# Reshaping a minibinder against an AsnC-type protein

The binder covers a surface made of one helix face, a neighbouring strand and the loop that follows it, where exposed hydrophobic side chains lie among polar and charged ones. This surface belongs to the target, an HTH asnC-type domain-containing protein from Alphaproteobacteria.

Target sequence: MKLQKKEQQLLDLLKINSRMSAAELGRQLDLARSTVHMMLSKLEDRIIDSYTVRLKGFATENQSSCYVLITRDPKKAKMIEEKMHAMAEVDSLVTVAGLYDFIALVRTSDNQHMDRVLTEIAMMDGIIKTESHIILSEKFNRNL

Starting minibinder, 67 residues: SSPLFEIVQSLKRGVRQGRIEEREDLEQVLRFARQYLRNARAYGATRSEIQEARELKREVERLLRAQ

The predicted pose of the binder on its target:
């Protein structure tokens, strides 16, 4: 789906501040408030999947984060994907090229929770090997 | 053994190879090692695994003092 110039500009403003009012958006885009409302409704229906929050560092101080590199049986890939999608602690799962098949981002409240999640992943039917890389520091995250 | 012990081994290699050297990263390794040792029984850690985590902790403490 191709975005109009003003629709892309509206998305860019929302990426900076998603709480900006339709009146504010209209002023910055030189659009009537009603036009902004229609554009937002269209984008929310077709393009914007969800809105979310980013927490301050102190609120996530004890959080454990890990990238898990996975090799698995290709015949089990869909079943593994479905099981991991059902795990709230798995924030993302991607298929990659190279020595591994999947990379998962796992975030938990603490290391005891991480141990349980990593064990559950490693014991999944079709998982051949996992390699866990704990995140020591996040230098930046631009979100896609 | 626990997936957390594999992380202990990876961190130990990274520290010994000089690949983990920034203060912020070393402090996170130290927090991980301390928590692992505090809860070692819950992870089913063997005597040898505990000793490796202690070695990691001591090496990181030494490096932090040198900074």
């Amino acid at each position: 789906m191709k975005l109009q110039k003003k629709e892309q500009q509206l998305l860019d403003l929302l990426k900076i501040n998603s709480r900006m009012s339709a009146a504010e958006l209209g002023r910055q885009l030189d659009l009537a408030r009603s036009t902004v409302h229609m554009m937002l409704s269209k984008l929310e229906d077709r393009i914007i999947d969800s809105y979310t929050v980013r927490l301050k560092g102190f609120a996530t101080e004890n959080q454990s984060s890990c990238y898990v590199l996975i090799t698995r049986d290709p015949k089990k890939a869909k079943m593994i994907e479905e099981k991991m999608h059902a795990m709230a602690e798995v924030d993302s799962l991607v298929t990659v090229a190279g020595l591994y098949d999947f990379i998962a981002l796992v975030r938990t409240s603490d290391n005891q929770h991480m141990d349980r999640v990593l064990t559950e992943i490693a014991m999944m039917d079709g998982i051949i090997k996992t390699e866990s890389h704990i995140i020591l520091s996040e230098k930046f995250n631009r979100n896609l | 053994s626990s997936p957390l012990f594999e992380i202990v081994q990876s961190l130990k290699r990274g520290v010994r190879q000089g690949r983990i050297e920034e203060r912020e990263d070393l402090e996170q390794v130290l927090r991980f090692a301390r928590q692992y040792l505090r809860n070692a029984r819950a992870y089913g850690a063997t005597r040898s695994e505990i000793q490796e985590a202690r070695e990691l902790k001591r090496e990181v403490e030494r490096l932090l003092r040198a900074q």

All structures and binding effects described here come from computational prediction rather than experiment.

Two binder helices supply most of the contacts, reaching from Asn111 on the target helix to Lys139 in its loop. Throughout, residues numbered above 100 are the target's, and the rest are the binder's. Each step modifies the current lead, the best design so far, beginning with the starting sequence.

## Step 1: L4G+L11M+D25E

In the binder's first helix, Leu4 rests against Asn111 and Asp115, and Leu11 against Ile134 and Leu136. In its second, Asp25 touches Leu136, hydrogen-bonds to Ser137 and forms a salt bridge with Lys139. Once these substitutions are made, the binder is predicted to grip far more loosely than the current lead. No reliable binding pose emerges. Glycine removes a side chain and may destabilize the helix, but the three effects cannot be separated.

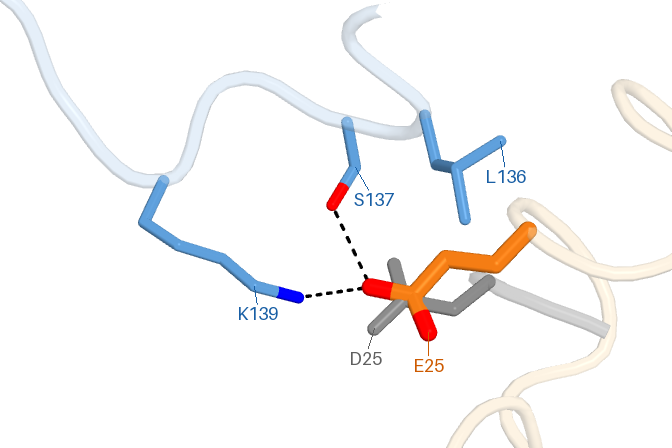
D25E beside target Leu136, Ser137 and Lys139, with the old side chain gray, the new one orange and target residues blue. Each close-up shows one of several predicted models, with close polar atoms joined by dashes; the text goes by what most predictions agree on, which may be fewer bonds.

## Step 2: P3L+L4H+N39T

Pro3 lies against Leu118 and Thr119, Leu4 against Asn111 and Asp115, and Asn39 hydrogen-bonds to Gln112. The combination appears to impair predicted binding severely. The binder cannot be placed with confidence, perhaps because three contact points along the target helix change at once.

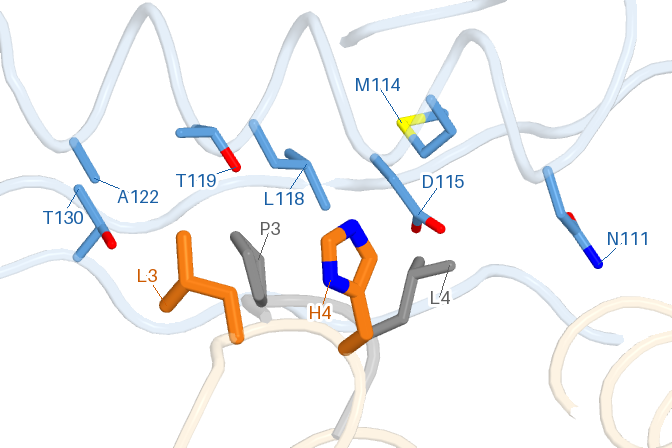
P3L+L4H near target Asn111, Asp115, Leu118 and Thr119.

## Step 3: P3V+N39T+Y43N

Pro3 and Asn39 again change, now with Tyr43, whose ring covers Gln112 and Asp115. When these substitutions enter the current lead, modelled binding declines. Thr39 keeps the Gln112 hydrogen bond, but Val3 reaches only Leu118, and Asn43 merely grazes Gln112. Thinner packing along the target helix is a plausible cause.

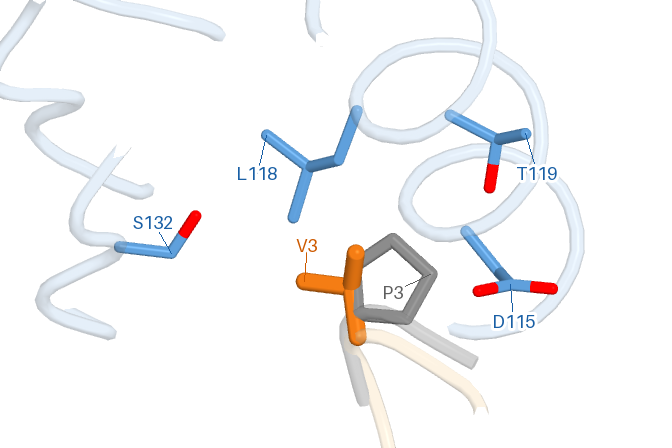
P3V with target Asp115, Leu118, Thr119 and Ser132.

## Step 4: L4A+F32Y+Q35H

All three original residues touch Asn111, Gln35 with a hydrogen bond; Leu4 also meets Asp115, and Phe32 meets Ile134. The computed verdict is neutral, so the starting design stays. Ala4 hardly reaches Asp115, while Tyr32, His35 and Tyr43 gain hydrogen bonds to it. New polar contacts may offset the lost packing.

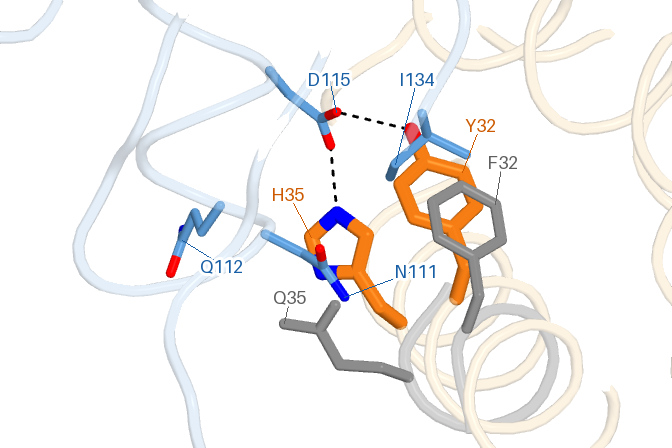
Q35H+F32Y among target Asn111, Gln112, Asp115 and Ile134.

## Step 5: Q35S

Gln35, on the second helix, both leans on Asn111 and hydrogen-bonds to it. With Q35S applied, predicted binding is enhanced, and this becomes the current lead. Serine keeps the hydrogen bond without the packing. A shorter side chain has less freedom to lose on binding, which may make the same bond cheaper to form.

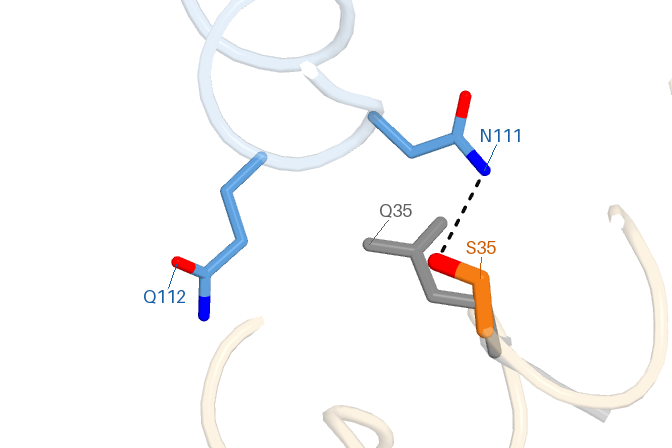
Q35S beside target Asn111 and Gln112.

## Step 6: F32L

Phe32 spans Asn111 on the target helix and Ile134 on the strand. The F32L variant is predicted to perform on par with the current lead and is not retained. Leucine keeps only the Ile134 contact, while the Leu4 backbone gains a hydrogen bond to Asp115. An aromatic ring seems unnecessary here.

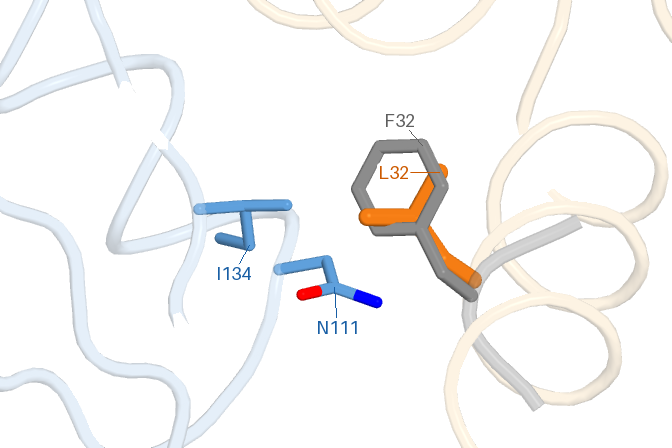
F32L near target Asn111 and Ile134.

## Step 7: E6L+Q28N+F32L

Glu6 makes no lasting target contact, Gln28 rests on Leu136, and Phe32 touches Asn111 and Ile134. Once all three are replaced, the expected grip is about as tight as before, and the current lead stands. Leu6 stays off the target, Leu32 holds Ile134, and Asn28 trades packing for a hydrogen bond to the Leu136 backbone. Glu24 loses its salt bridge to Lys139, so small gains and losses may cancel.

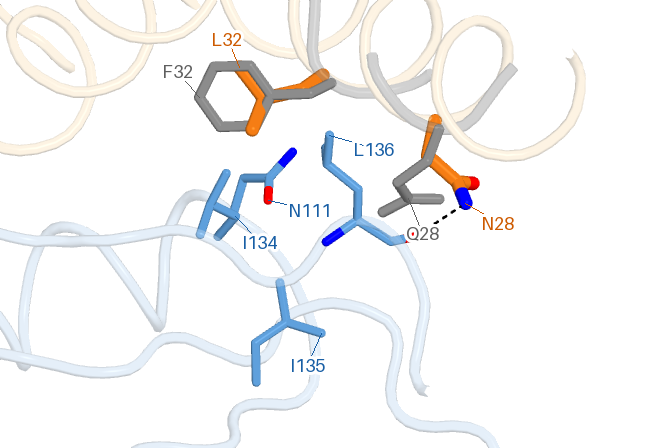
F32L+Q28N with target Asn111, Ile134, Ile135 and Leu136.

## Step 8: L4F

Leu4 sits near the start of the first helix, against Asn111 and Asp115. L4F appears to impair modelled binding. The ring additionally reaches Met114 and Leu118, but the hydrogen bonds from Ser2 to Asp115 and Ser35 to Asn111 disappear, as does the Glu24 salt bridge. Its bulk probably shifts the binder, so extra local packing comes at a cost elsewhere.

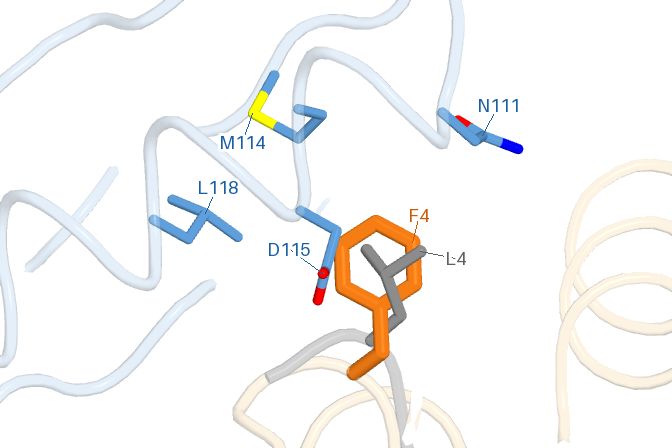
L4F against target Asn111, Met114, Asp115 and Leu118.

## Step 9: L4M+F32L+R34E

Leu4 contacts Asn111 and Asp115, Phe32 contacts Asn111 and Ile134, and Arg34 has no regular target partner. When this trio is introduced, predicted binding improves, and all three substitutions are carried forward. Met4 keeps leucine's contacts and adds a backbone hydrogen bond to Asp115, which loses its bond to Ser2. Leu32 touches Ile134, and Glu34 stays clear.

F32L alone is neutral and gives that same backbone bond, so the gain may involve methionine's flexibility or the charge reversal at position 34. Neither is isolated.

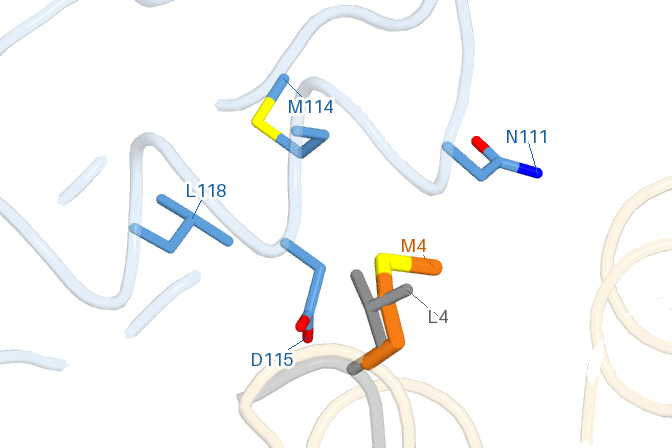
L4M against target Asn111, Met114, Asp115 and Leu118.

## Step 10: S35D

Ser35 meets the target only through its hydrogen bond to Asn111. The computed verdict on S35D is a gain, making this the current lead. Aspartate keeps the bond and restores packing against Asn111; Tyr43 now touches Asn111 too, and Ser2 regains Asp115. A short carboxylate is a good acceptor for an asparagine amide, which may explain the preference.

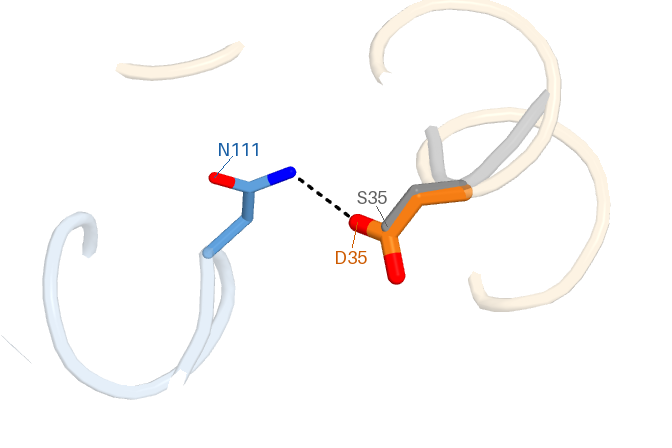
S35D beside target Asn111.

## Step 11: D25K

Asp25 engages Leu136, Ser137 and Lys139 in the target loop. With D25K applied, expected binding is reduced. Lysine still touches Leu136 but loses both the hydrogen bond and the salt bridge, and nearby Glu22 also lets go of Lys139. Charge repulsion could contribute, although losing the carboxylate may be enough.

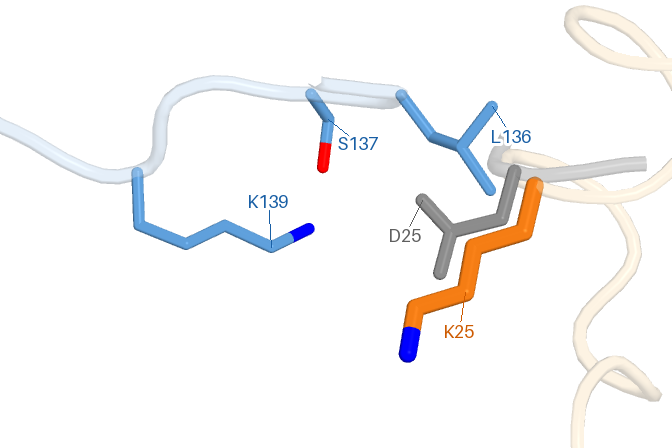
D25K beside target Leu136, Ser137 and Lys139.

## Step 12: M4T+E24Y+Y43H

Met4 contacts Asn111 and Asp115, while Glu24 touches Ser137 and pairs with Lys139. Tyr43 covers Asn111, Gln112 and Asp115 and hydrogen-bonds to the Gln112 backbone. This variant is predicted to perform far worse than the current lead. Thr4 and His43 both hydrogen-bond to Asp115 but give up Asn111, and Tyr24 keeps only Ser137. These bonds apparently cannot replace the lost contacts, though no single substitution can be blamed.

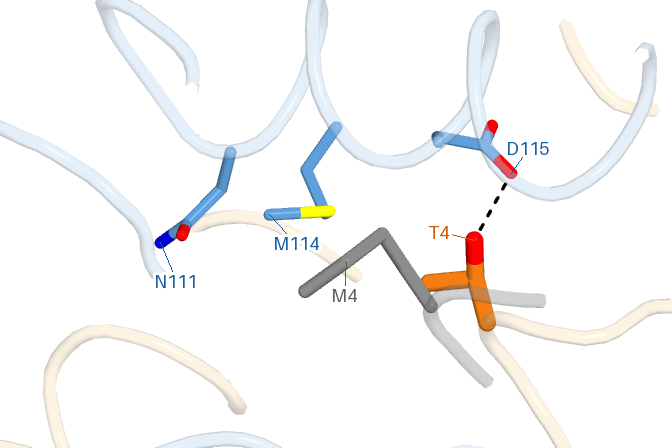
M4T near target Asn111, Met114 and Asp115.

## Step 13: Y43I

Here Tyr43 changes alone, at the point where the second helix meets Asn111, Gln112 and Asp115. Once Y43I is made, the modelled grip is far looser. Isoleucine makes no persistent target contact, and Ser2 loses its hydrogen bond. Hydrophobicity alone seems insufficient: the site probably needs tyrosine's reach, flat ring and hydrogen bonding.

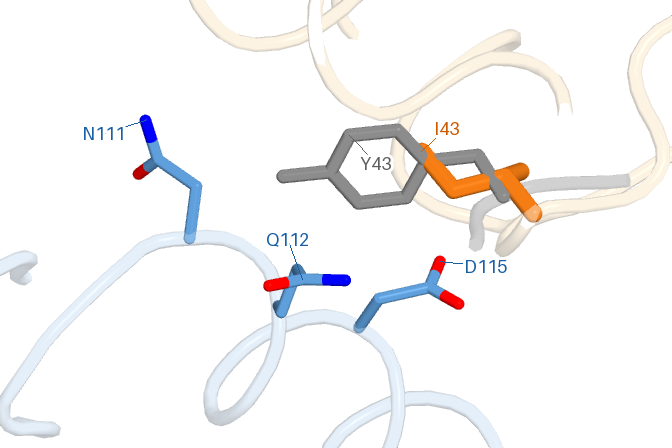
Y43I with target Asn111, Gln112 and Asp115.

## Step 14: E24T

Glu24 lies against Ser137 and shares Lys139 with Glu22 and Asp25. E24T appears to leave predicted binding unchanged and is not adopted. Threonine only brushes Lys139, so this salt bridge looks dispensable, perhaps because the other two carboxylates remain.

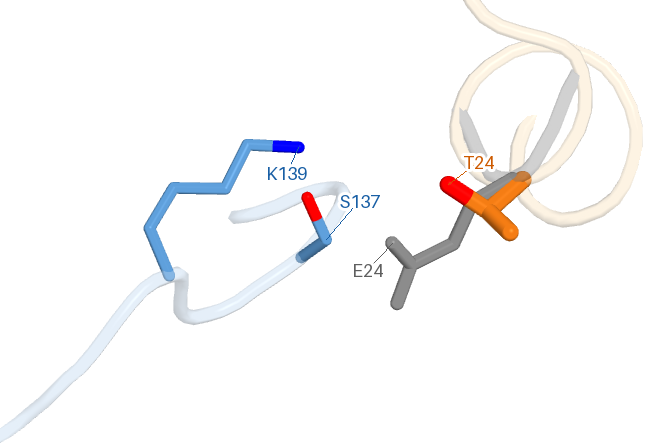
E24T beside target Ser137 and Lys139.

## Step 15: S2T

Ser2, just ahead of the first helix, hydrogen-bonds to Asp115. When S2T is introduced, computed binding holds steady, and the current lead stays. Threonine makes the same bond, and its extra methyl group seems to add nothing.

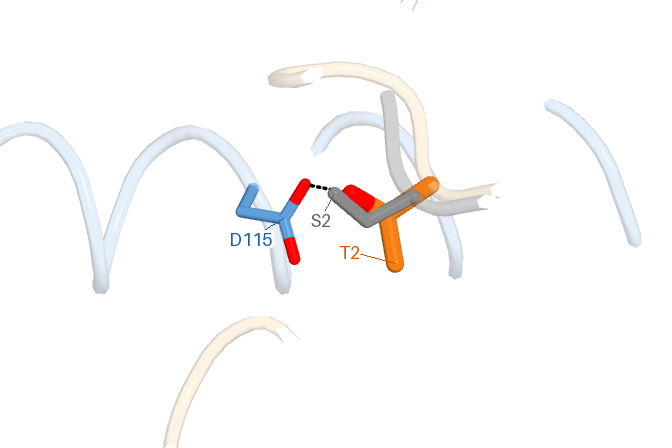
S2T beside target Asp115.

## Step 16: P3W

Pro3 fits against Leu118 and Thr119 on the target helix. The predicted verdict on P3W is a loss. Tryptophan keeps both contacts, reaches Ala122 and bonds to Asp115 through its backbone. However, Ile7 leaves Ser132, Leu11 leaves Ile134, and Ser2 loses its bond. The large ring may lever the first helix off the target strand.

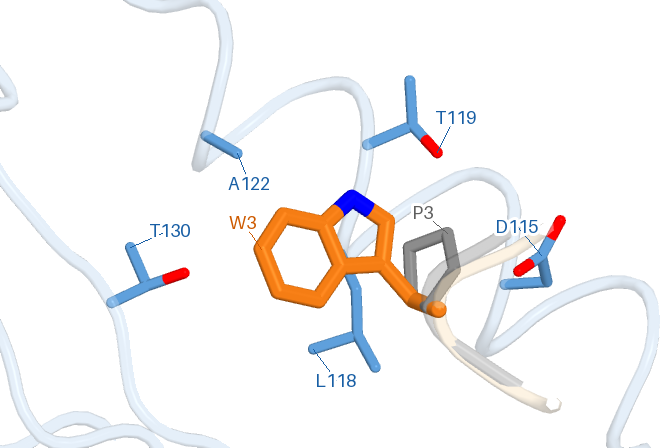
P3W among target Asp115, Leu118, Thr119 and Ala122.

## Step 17: D25L

Asp25 touches Leu136 while bonding to Ser137 and Lys139. With D25L applied, modelled binding is reduced. Leucine retains only Leu136, while Glu22 loses Lys139 and Glu24 loses Ser137. Since an uncharged residue fares much as lysine does, the missing aspartate interactions are the likelier common cause.

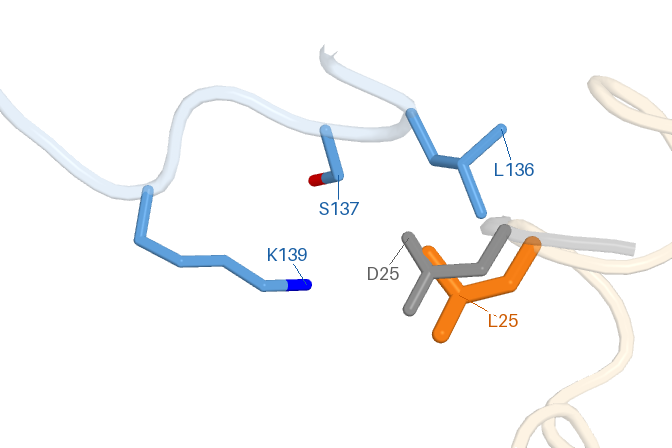
D25L beside target Leu136, Ser137 and Lys139.

## Step 18: S2K

Ser2's sole contact is its hydrogen bond to Asp115. The S2K variant is predicted to match the current lead and is not kept. Lysine finds no stable partner despite the nearby acid, suggesting that this bond contributes little.

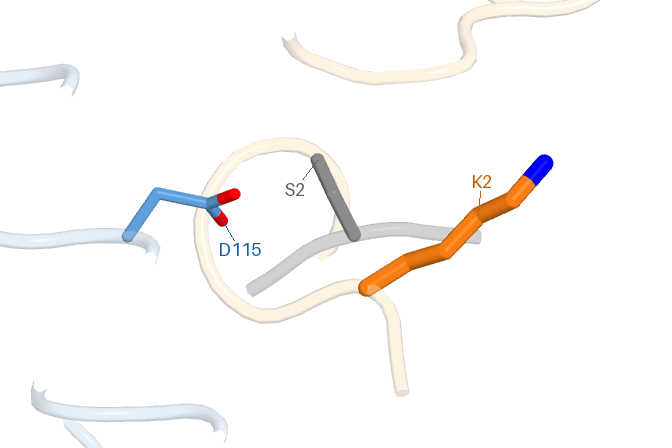
S2K near target Asp115.

## Step 19: R38Q

Arg38 sits on the second helix without consistently touching the target. Once R38Q is made, the expected grip is about the same, so arginine stays. Glutamine is equally unengaged, as fits a position outside the interface.

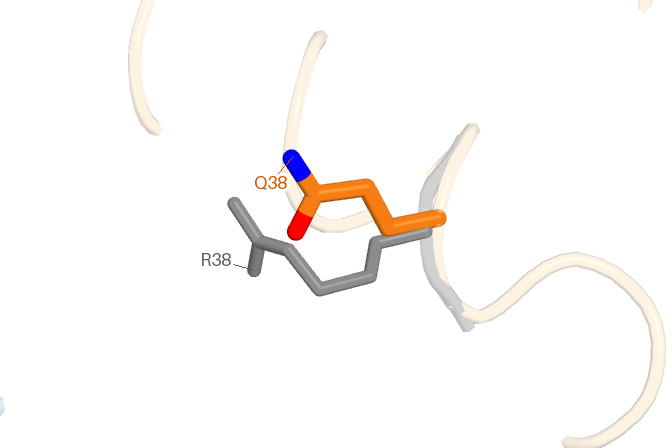
R38Q, with no target residue close enough to be drawn.

## The final design

The best design is the one from step 10, carrying L4M+F32L+R34E+Q35D relative to the start. It is predicted to bind far better than the starting design, and its interface is modelled with confidence.

Final sequence: SSPMFEIVQSLKRGVRQGRIEEREDLEQVLRLAEDYLRNARAYGATRSEIQEARELKREVERLLRAQ

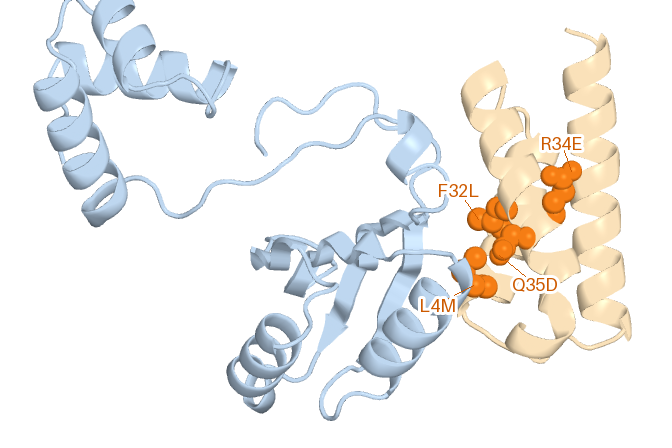
The final complex, with the target pale blue, the binder pale orange and side chains that differ from the start as orange spheres.

## What this target wants

Along the target helix, the predictions favor tyrosine at binder position 43 and a short hydrogen-bonding residue at 35, with aspartate ahead of serine and serine ahead of glutamine. At the target loop, they favor aspartate at 25 to engage both Ser137 and Lys139.

Between these polar anchors, binder Ile7, Leu11, Ile20, Val29 and Leu32 cover the hydrophobic patch of target Ile134 and Leu136. Only position 32 is varied alone, and it accepts leucine or phenylalanine. Proline suits position 3, and methionine or leucine suits position 4, while positions 2, 24 and 38 tolerate the single substitutions tried.

The predictions argue against replacing Tyr43 with a shorter side chain, removing the carboxylate at 25, or putting large aromatics at 3 and 4, where added contacts come with losses elsewhere in the interface.